# Antibody Fv variants against a Pseudomonadaceae AlpA family phage regulatory protein

Target: MTDLSIHRAKGAVEVRLVRIQELLDLTGLSRSSAHRLMKSDATFPKPVKLSDSKARNAPVAFVLSEVQAWIQGRIEAREEGR

Starting Fv, with heavy chain (HC) and light chain (LC) each numbered sequentially: VH: EVKLLESGPGLVQPSQTLSLTCTVSGFSLTIFGVSWVRQPPGKGLEWIAAIQYDGGKSYNSALKSRLSINRDTSKSQVFLKMNSLQTEDTAIYFCTRGPPRLGPDYWGPGTMVTVSS VL: DIQMTQSPPSLSASLGDKVTITCQASQDVGKYLAWYQQKPGKAPRQLIRYASSRHLGTPSRFSGSGSGRDFSFSISNVASEDIASYYCLQHRSLMTFGAGTKLEIK

Modelled complex:
């Protein structure tokens, strides 16, 4: 249910942020697999810090379009492997 | 299947404006960006302009004053205009898909534009 | 603006050779560097992205390495189908292609 929408300014483009749970829901990944991919897969969505804190538990989010692009890439990889 | 296809006038005269269209399928312009890249005959690749998934635009600095890139996401089309054409603008023009942070991955076949009197 | 210096401009190799192409950026581009193959009369094809990650369908004999300003691309066991021009692309700030390297088989 967490939805981080950016207020649209005149001439600006809406960018949506999602938290880790929504990323897991969209991708079907386990939390541990997502964390592994964040480290090992250059194509995986890059976390966005939601504060300037350097704590390990500092809040992060992900750009929805990056999550969607990653999913599209997995679909394309399946098509190439046929 | 990811596909991009360029369309344009083929032959144009100096001082005229070039209008190119890239029609895409198999992906959404709200998820992936598109770049235009050109290649003069026998020469290398030159990036021209890009429009990102969020609508952000960027242009080759040397050409910026003559370029305009736009899109219609509902029609899956990206448009490039280049003013004040000269013979040096003769090239094959490609459109290409830009996934976030990975550079152009899928390319159209290109369309030849010849600028000649 | 970031300039890319690609070397050499041309290579002549025998079948089975290993060849290496380099690109140097005028500024730090991190790992935002990709490599492309273009066969005569065809559109370019992405081989390597994020400096070292092979794109889908890229044979394992193609490899890339580097970060920052200095990058290398190698083809091991060069085959006749590798006759092409090769380009690097930085895409950290705008986009800049290297001038290209033409590979021929002797």
């Amino acid at each position: 249910m967490t939805d981080l929408s950016i207020h649209r300014a005149k001439g600006a483009v809406e960018v949506r942020l999602v938290r880790i749970q929504e990323l897991l829901d969209l991708t079907g990944l386990s939390r541990s697999s997502a964390h592994r991919l964040m480290k090992s897969d250059a194509t995986f969505p890059k976390p966005v810090k939601l504060s300037d804190s350097k704590a390990r538990n500092a809040p992060v989010a992900f750009v929805l379009s990056e999550v969607q692009a990653w999913i599209q890439g997995r679909i394309e990889a399946r098509e190439e492997g046929r | 299947e990811v596909k991009l296809l360029e369309s344009g006038p083929g032959l144009v005269q100096p001082s005229q404006t070039l209008s190119l269209t890239c029609t895409v399928s198999g992906f959404s312009l709200t998820i992936f960006g598109v770049s235009w890249v050109r290649q003069p005959p026998g020469k290398g690749l030159e990036w021209i302009a890009a429009i990102q998934y969020d609508g952000g635009k960027s242009y080759n600095s040397a050409l910026k004053s003559r370029l305009s890139i736009n899109r219609d996401t509902s029609k899956s089309q990206v448009f490039l205009k280049m003013n004040s054409l000269q013979t040096e603008d003769t090239a094959i023009y490609f459109c290409t898909r830009g996934p976030p942070r990975l550079g152009p991955d899928y390319w159209g076949p290109g369309t030849m534009v010849t600028v000649s009197s | 603006d970031i300039q890319m210096t690609q070397s050499p401009p041309s290579l002549s190799a025998s079948l089975g050779d290993k060849v290496t192409i380099t690109c140097q950026a005028s500024q730090d581009v991190g790992k935002y560097l990709a490599w492309y193959q273009q066969k005569p009369g065809k559109a370019p094809r992405q081989l390597i992205r994020y400096a070292s990650s092979r794109h889908l369908g890229t044979p394992s004999r193609f490899s890339g390495s580097g970060s920052g300003r200095d990058f290398s691309f190698s083809i091991s066991n060069v085959a006749s189908e590798d006759i092409a021009s090769y380009y690097c692309l930085q895409h950290r700030s705008l986009m800049t292609f290297g001038a290209g390297t033409k590979l021929e088989i002797k």

All structures and binding effects described here were computed, and none was measured in the laboratory.

## HC F32I + HC R101S

HC F32I + HC R101S was predicted to destabilize the complex severely, leaving no reliable pose. In CDR-H1, HC F32 had rested against target A69 and Q72. In CDR-H3, HC R101 had hydrogen-bonded to the target F44 backbone, lain against K46 and formed a salt bridge with E66. Serine probably lacked the reach and charge for these roles.

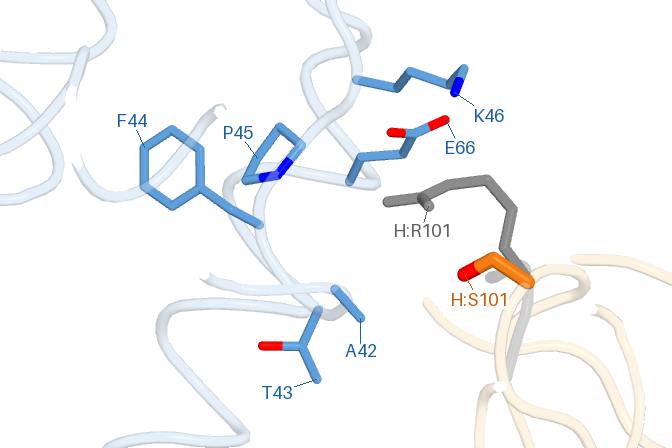
HC R101S overlaid on the starting pose near target F44, K46 and E66, with the old side chain gray, the new orange and the target blue. In every panel, a dashed line is a polar contact in that particular model; the text counts only contacts that most of the models share.

## HC I31V + HC L102R

HC I31V + HC L102R ranked lower than the starting design. The pose shifted: HC 31 left target Q68 and A69 for I75, E76, E79 and a backbone hydrogen bond to Q72. HC 102 left target T43 for salt bridges with E76 and E80, but approached the like-charged R82. The new charge pairs apparently did not compensate for the original fit.

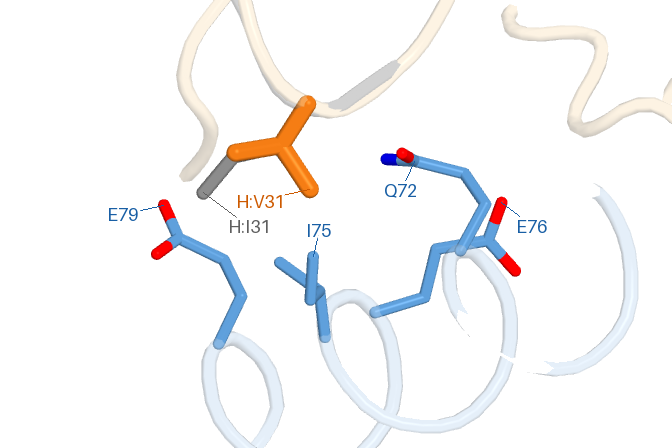
HC I31V near target Q72, I75, E76 and E79, with the starting binder overlaid on the variant's pose.

## HC I31L + HC R101G

HC I31L + HC R101G was predicted to bind far worse, and no dependable pose emerged. Leucine reshaped a hydrophobic contact with target Q68 and A69, while glycine deleted the arginine side chain, plausibly the costlier change.

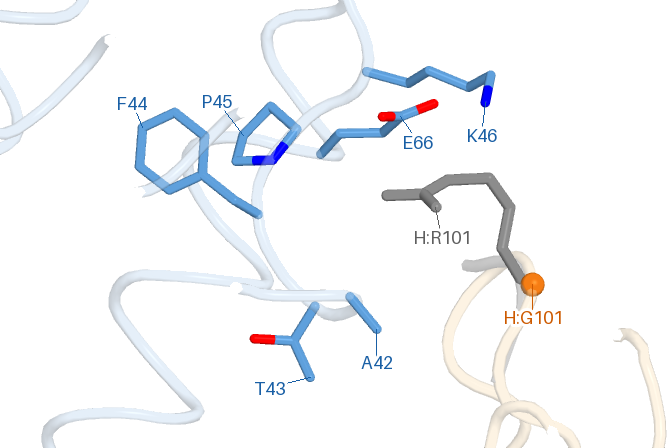
HC R101G overlaid on the starting pose near target F44, K46 and E66.

## HC D54Y + LC Y50M

HC D54Y + LC Y50M was computed to be highly unfavorable and could not be placed with confidence. HC D54 in CDR-H2 had only grazed target V13 and V15, whereas LC Y50 in CDR-L2 had covered target A42. Added bulk at the first site or loss of the flat ring at the second could have been responsible.

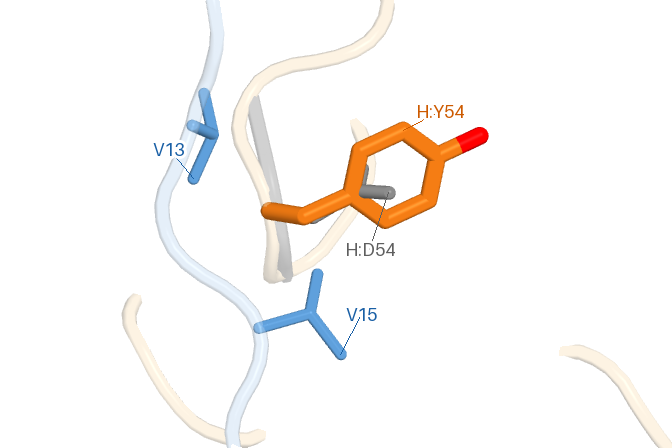
HC D54Y overlaid on the starting pose near target V13 and V15.

## HC Y106K + LC Y50R

HC Y106K + LC Y50R ranked far lower, with an unresolved binding mode. HC Y106 in CDR-H3 had lightly touched target E76, so lysine there was chemically reasonable. Arginine at LC 50, however, may have been a poor partner for the nonpolar target A42.

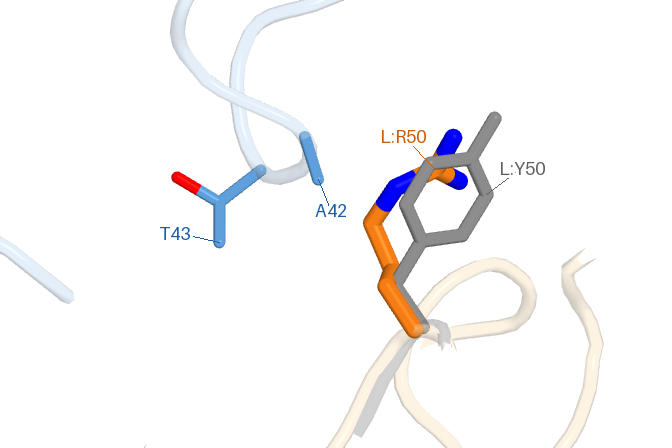
LC Y50R overlaid on the starting pose near target A42 and T43.

## HC L102N + LC Y50T

HC L102N + LC Y50T was predicted to be very damaging and gave no trustworthy pose. The original residues had covered target T43 and A42, respectively. Two small polar replacements probably left too little hydrophobic surface against this loop.

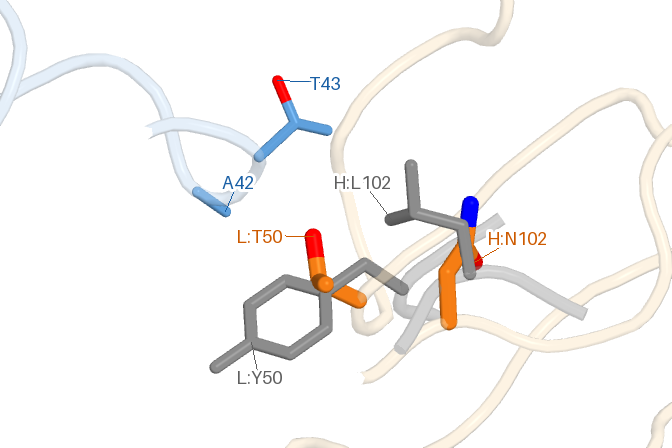
HC L102N and LC Y50T with target A42 and T43.

## HC R101K + LC L56Y

HC R101K + LC L56Y was predicted to destabilize the complex greatly, and its placement was uncertain. Lysine kept the charge but lacked arginine's branched array of hydrogen-bond donors, which may have been needed to engage target F44 and E66 together. LC L56 in CDR-L2 had lain against target E76, A77 and E80, and the tyrosine's effect could not be separated.

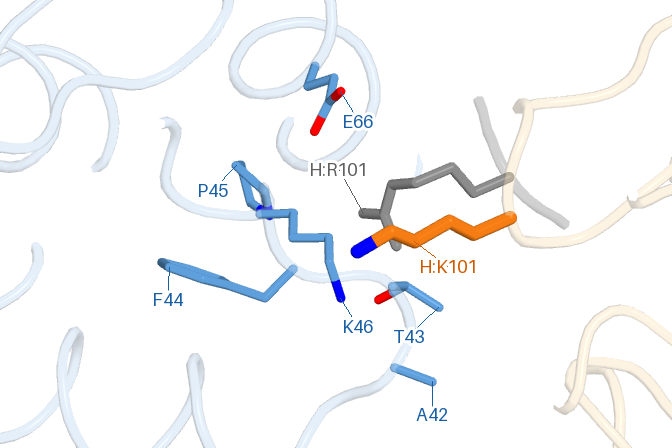
HC R101K overlaid on the starting pose near target F44, K46 and E66.

## HC G26S + LC Y50G

HC G26S + LC Y50G was predicted to bind much worse, without a credible pose. The backbone of HC G26 had hydrogen-bonded to target Q72, and serine may have restricted its conformation. Glycine at LC 50 removed the ring that had covered target A42.

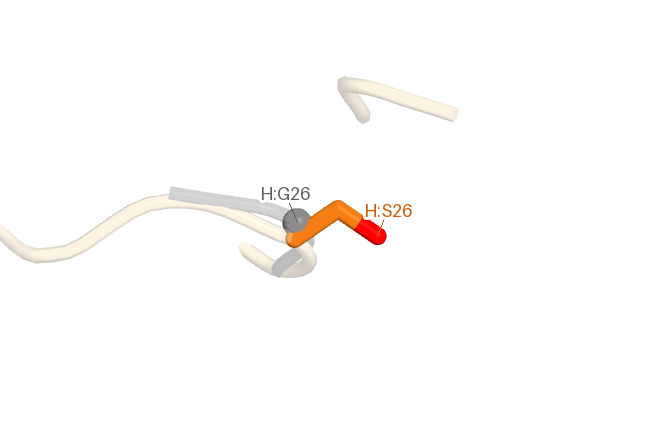
HC G26S overlaid on the starting pose, with no target residue close enough to draw.

## HC P99Y + LC L56W

HC P99Y + LC L56W was predicted to stabilize the complex greatly and became the current lead. HC P99 in CDR-H3 had made no persistent contact, whereas tyrosine packed against target T43 and A69 and hydrogen-bonded to the T43 backbone. LC W56 kept target A77 and E80 and extended to T43 and G73. Both rings appeared to fill space between the target's loop and helix. HC L102 also reached target A42 and HC Y106 hydrogen-bonded to target E80, although HC T30 lost its backbone bond to target S65.

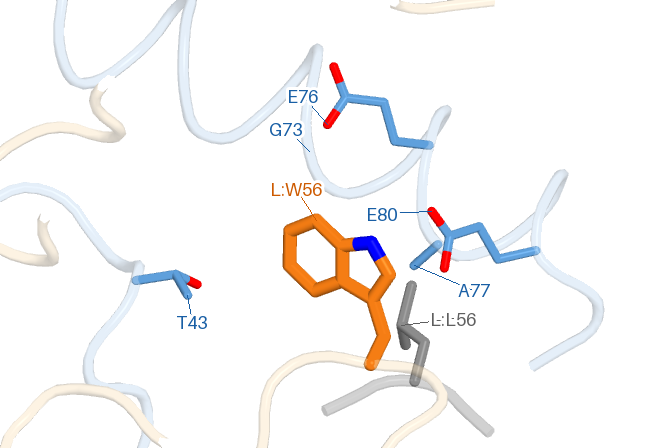
LC L56W with target T43, G73, E76, A77 and E80.

## HC S28L + LC Y32E

HC S28L + LC Y32E ranked higher than the current lead and was carried forward. Neither position, in CDR-H1 and CDR-L1 respectively, consistently touched the target before or after, so contacts did not explain the gain.

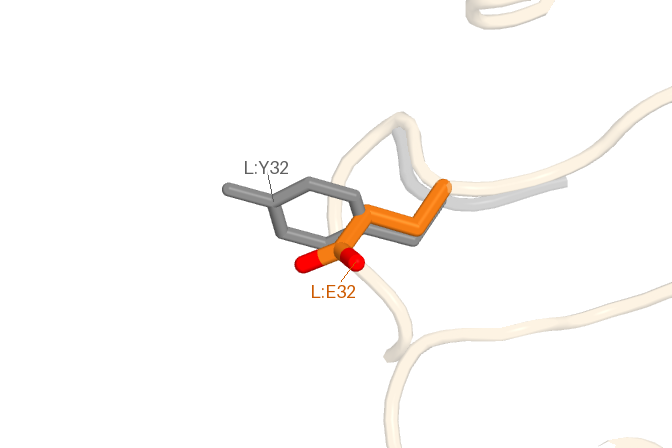
LC Y32E, with no target residue close enough to draw.

## HC Y53K + HC R101S

HC Y53K + HC R101S was computed to be unfavorable. In CDR-H2, HC Y53 had covered target V15, V63 and S65; lysine kept S65 and paired with E66 but abandoned both valines. HC S101 only brushed target K46, and HC Y99 lost target A69. The new salt bridge apparently could not replace the hydrophobic packing and the arginine's network.

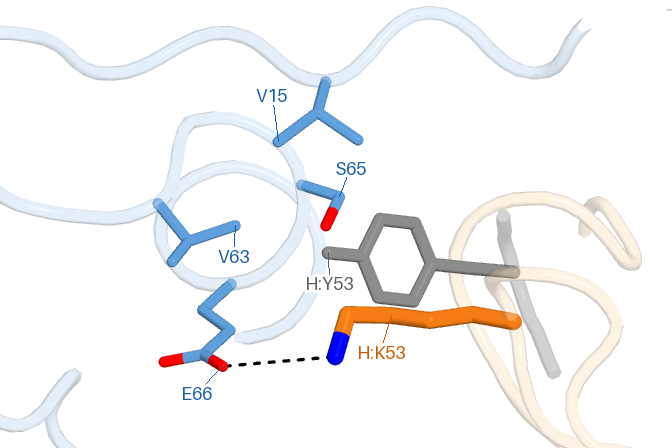
HC Y53K with target V15, V63, S65 and E66.

## HC P100T + HC L102Q

HC P100T + HC L102Q was predicted to be severely damaging. HC P100 had fitted against target E66 and A69, but threonine scarcely reached E66. HC Q102 kept target T43 and lost A42. LC W56 lost contact with target G73 and E76, although HC T30 regained its bond to target S65. Proline's rigidity and leucine's hydrophobicity may both have helped seat CDR-H3.

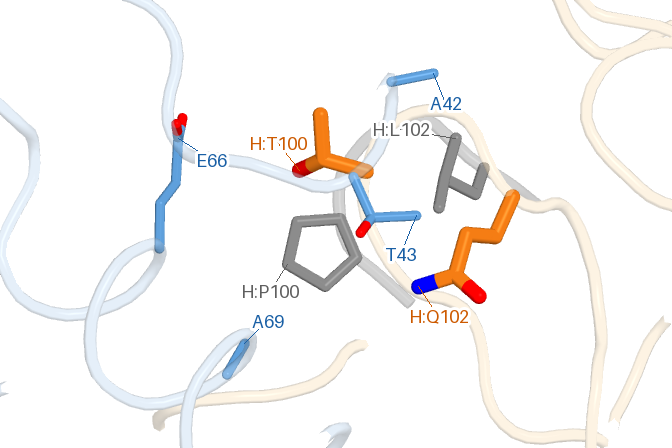
HC P100T and HC L102Q with target A42, T43, E66 and A69.

## HC F27I + LC R49T

HC F27I + LC R49T ranked far below the current lead. HC F27 in CDR-H1 and the framework residue LC R49 had only skimmed target Q72 and T43, respectively, and their replacements made no lasting contact. HC G26 also lost its bond to target Q72, and LC W56 lost target G73 and E76, suggesting that the original residues supported nearby binding loops.

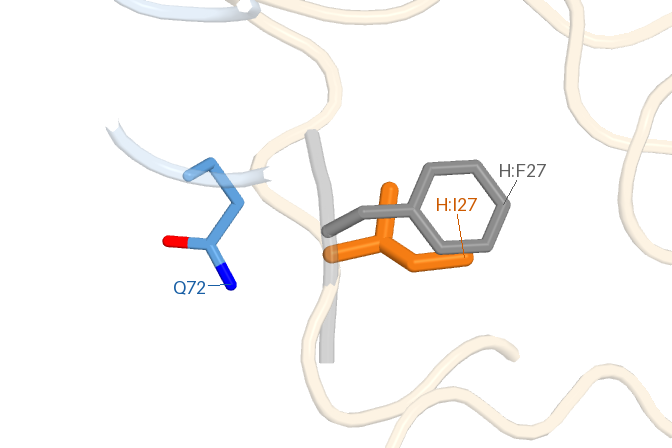
HC F27I with target Q72.

## HC Y99F + HC Y106G

HC Y99F + HC Y106G was predicted to be tolerated, ranking about level with the current lead, and was not retained. HC F99 lacked the hydrogen bond but packed against target T43, A69 and G73, suggesting that the ring mattered more than the hydroxyl. HC G106 gave up marginal contacts with target E76 and E80. HC Y53, HC P100 and LC W56 lost packing against target V63, E66 and E76, respectively.

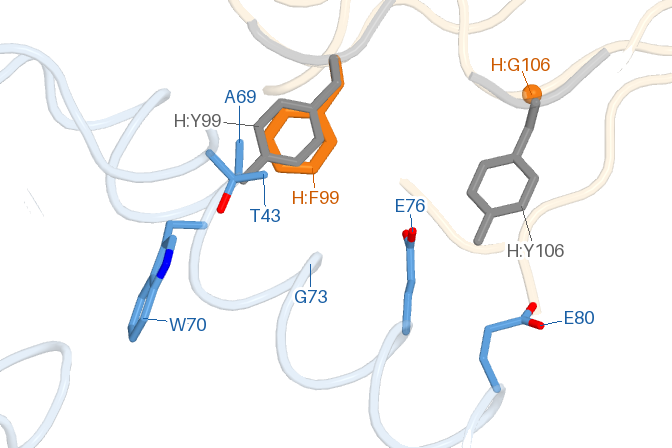
HC Y99F and HC Y106G with target T43, A69, G73, E76 and E80.

## HC Y53F + HC Y106R

HC Y53F + HC Y106R was predicted to be advantageous and became the current lead. HC F53 preserved the packing against target V15, V63 and S65. HC R106 turned glancing contacts into salt bridges with target E76 and E80. Charge complementarity was the likelier source of the gain, although neither change was tested alone.

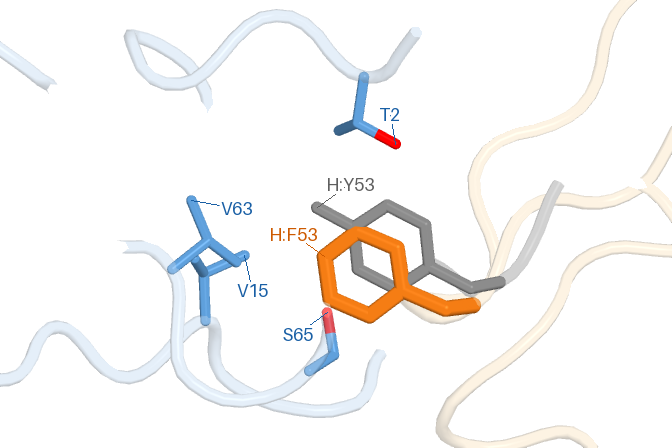
HC Y53F with target V15, V63 and S65.

## HC P100T + LC W56L

HC P100T + LC W56L was predicted to bind far worse than the current lead. Threonine again lost target A69 and hardly touched E66, while leucine kept target A77 and E80 but lost G73 and E76. HC Y99 disengaged from target T43, and HC R106 lost its salt bridge to target E80. A new bond from HC R101 to the target A42 backbone apparently did not offset this loosening.

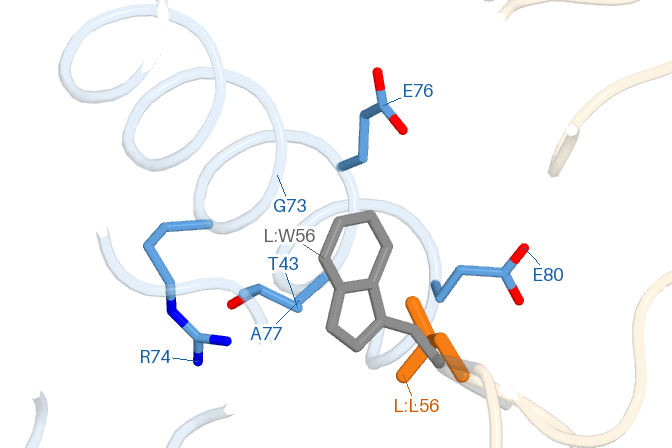
LC W56L with target G73, E76, A77 and E80.

## Final design and interface preferences

The best design carried HC S28L + HC Y53F + HC P99Y + HC Y106R + LC Y32E + LC L56W. It ranked far higher than the start, with a confidently predicted interface.

Final Fv: VH: EVKLLESGPGLVQPSQTLSLTCTVSGFLLTIFGVSWVRQPPGKGLEWIAAIQFDGGKSYNSALKSRLSINRDTSKSQVFLKMNSLQTEDTAIYFCTRGYPRLGPDRWGPGTMVTVSS VL: DIQMTQSPPSLSASLGDKVTITCQASQDVGKELAWYQQKPGKAPRQLIRYASSRHWGTPSRFSGSGSGRDFSFSISNVASEDIASYYCLQHRSLMTFGAGTKLEIK

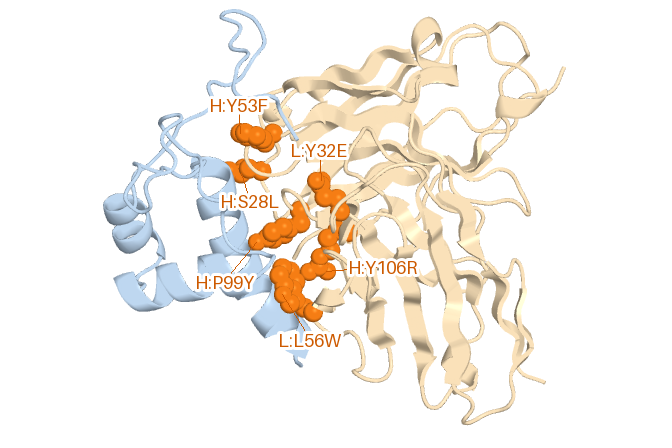
The final complex, with the target pale blue, the binder pale orange and side chains differing from the start as orange spheres.

Because changes came in pairs, the preferences at single positions remained inferences. Around the target's A42–K46 loop and the adjacent helix, the predictions favored an aromatic ring at HC 99, proline at HC 100, arginine at HC 101, leucine at HC 102 and tyrosine at LC 50. Further along the helix, they favored tryptophan at LC 56 over target G73 and A77, and arginine at HC 106 joining HC R97 at the acidic E76/E80 patch. An aromatic HC 53 suited target V15 and V63, while HC G26, I31 and F32 held the target's Q68–Q72 stretch.

The predictions disfavored replacing HC R101 or LC Y50, giving up HC P100, trading hydrophobic packing at HC 53 or HC 102 for polar or charged side chains, and trimming the apparent supports HC F27 and LC R49 together.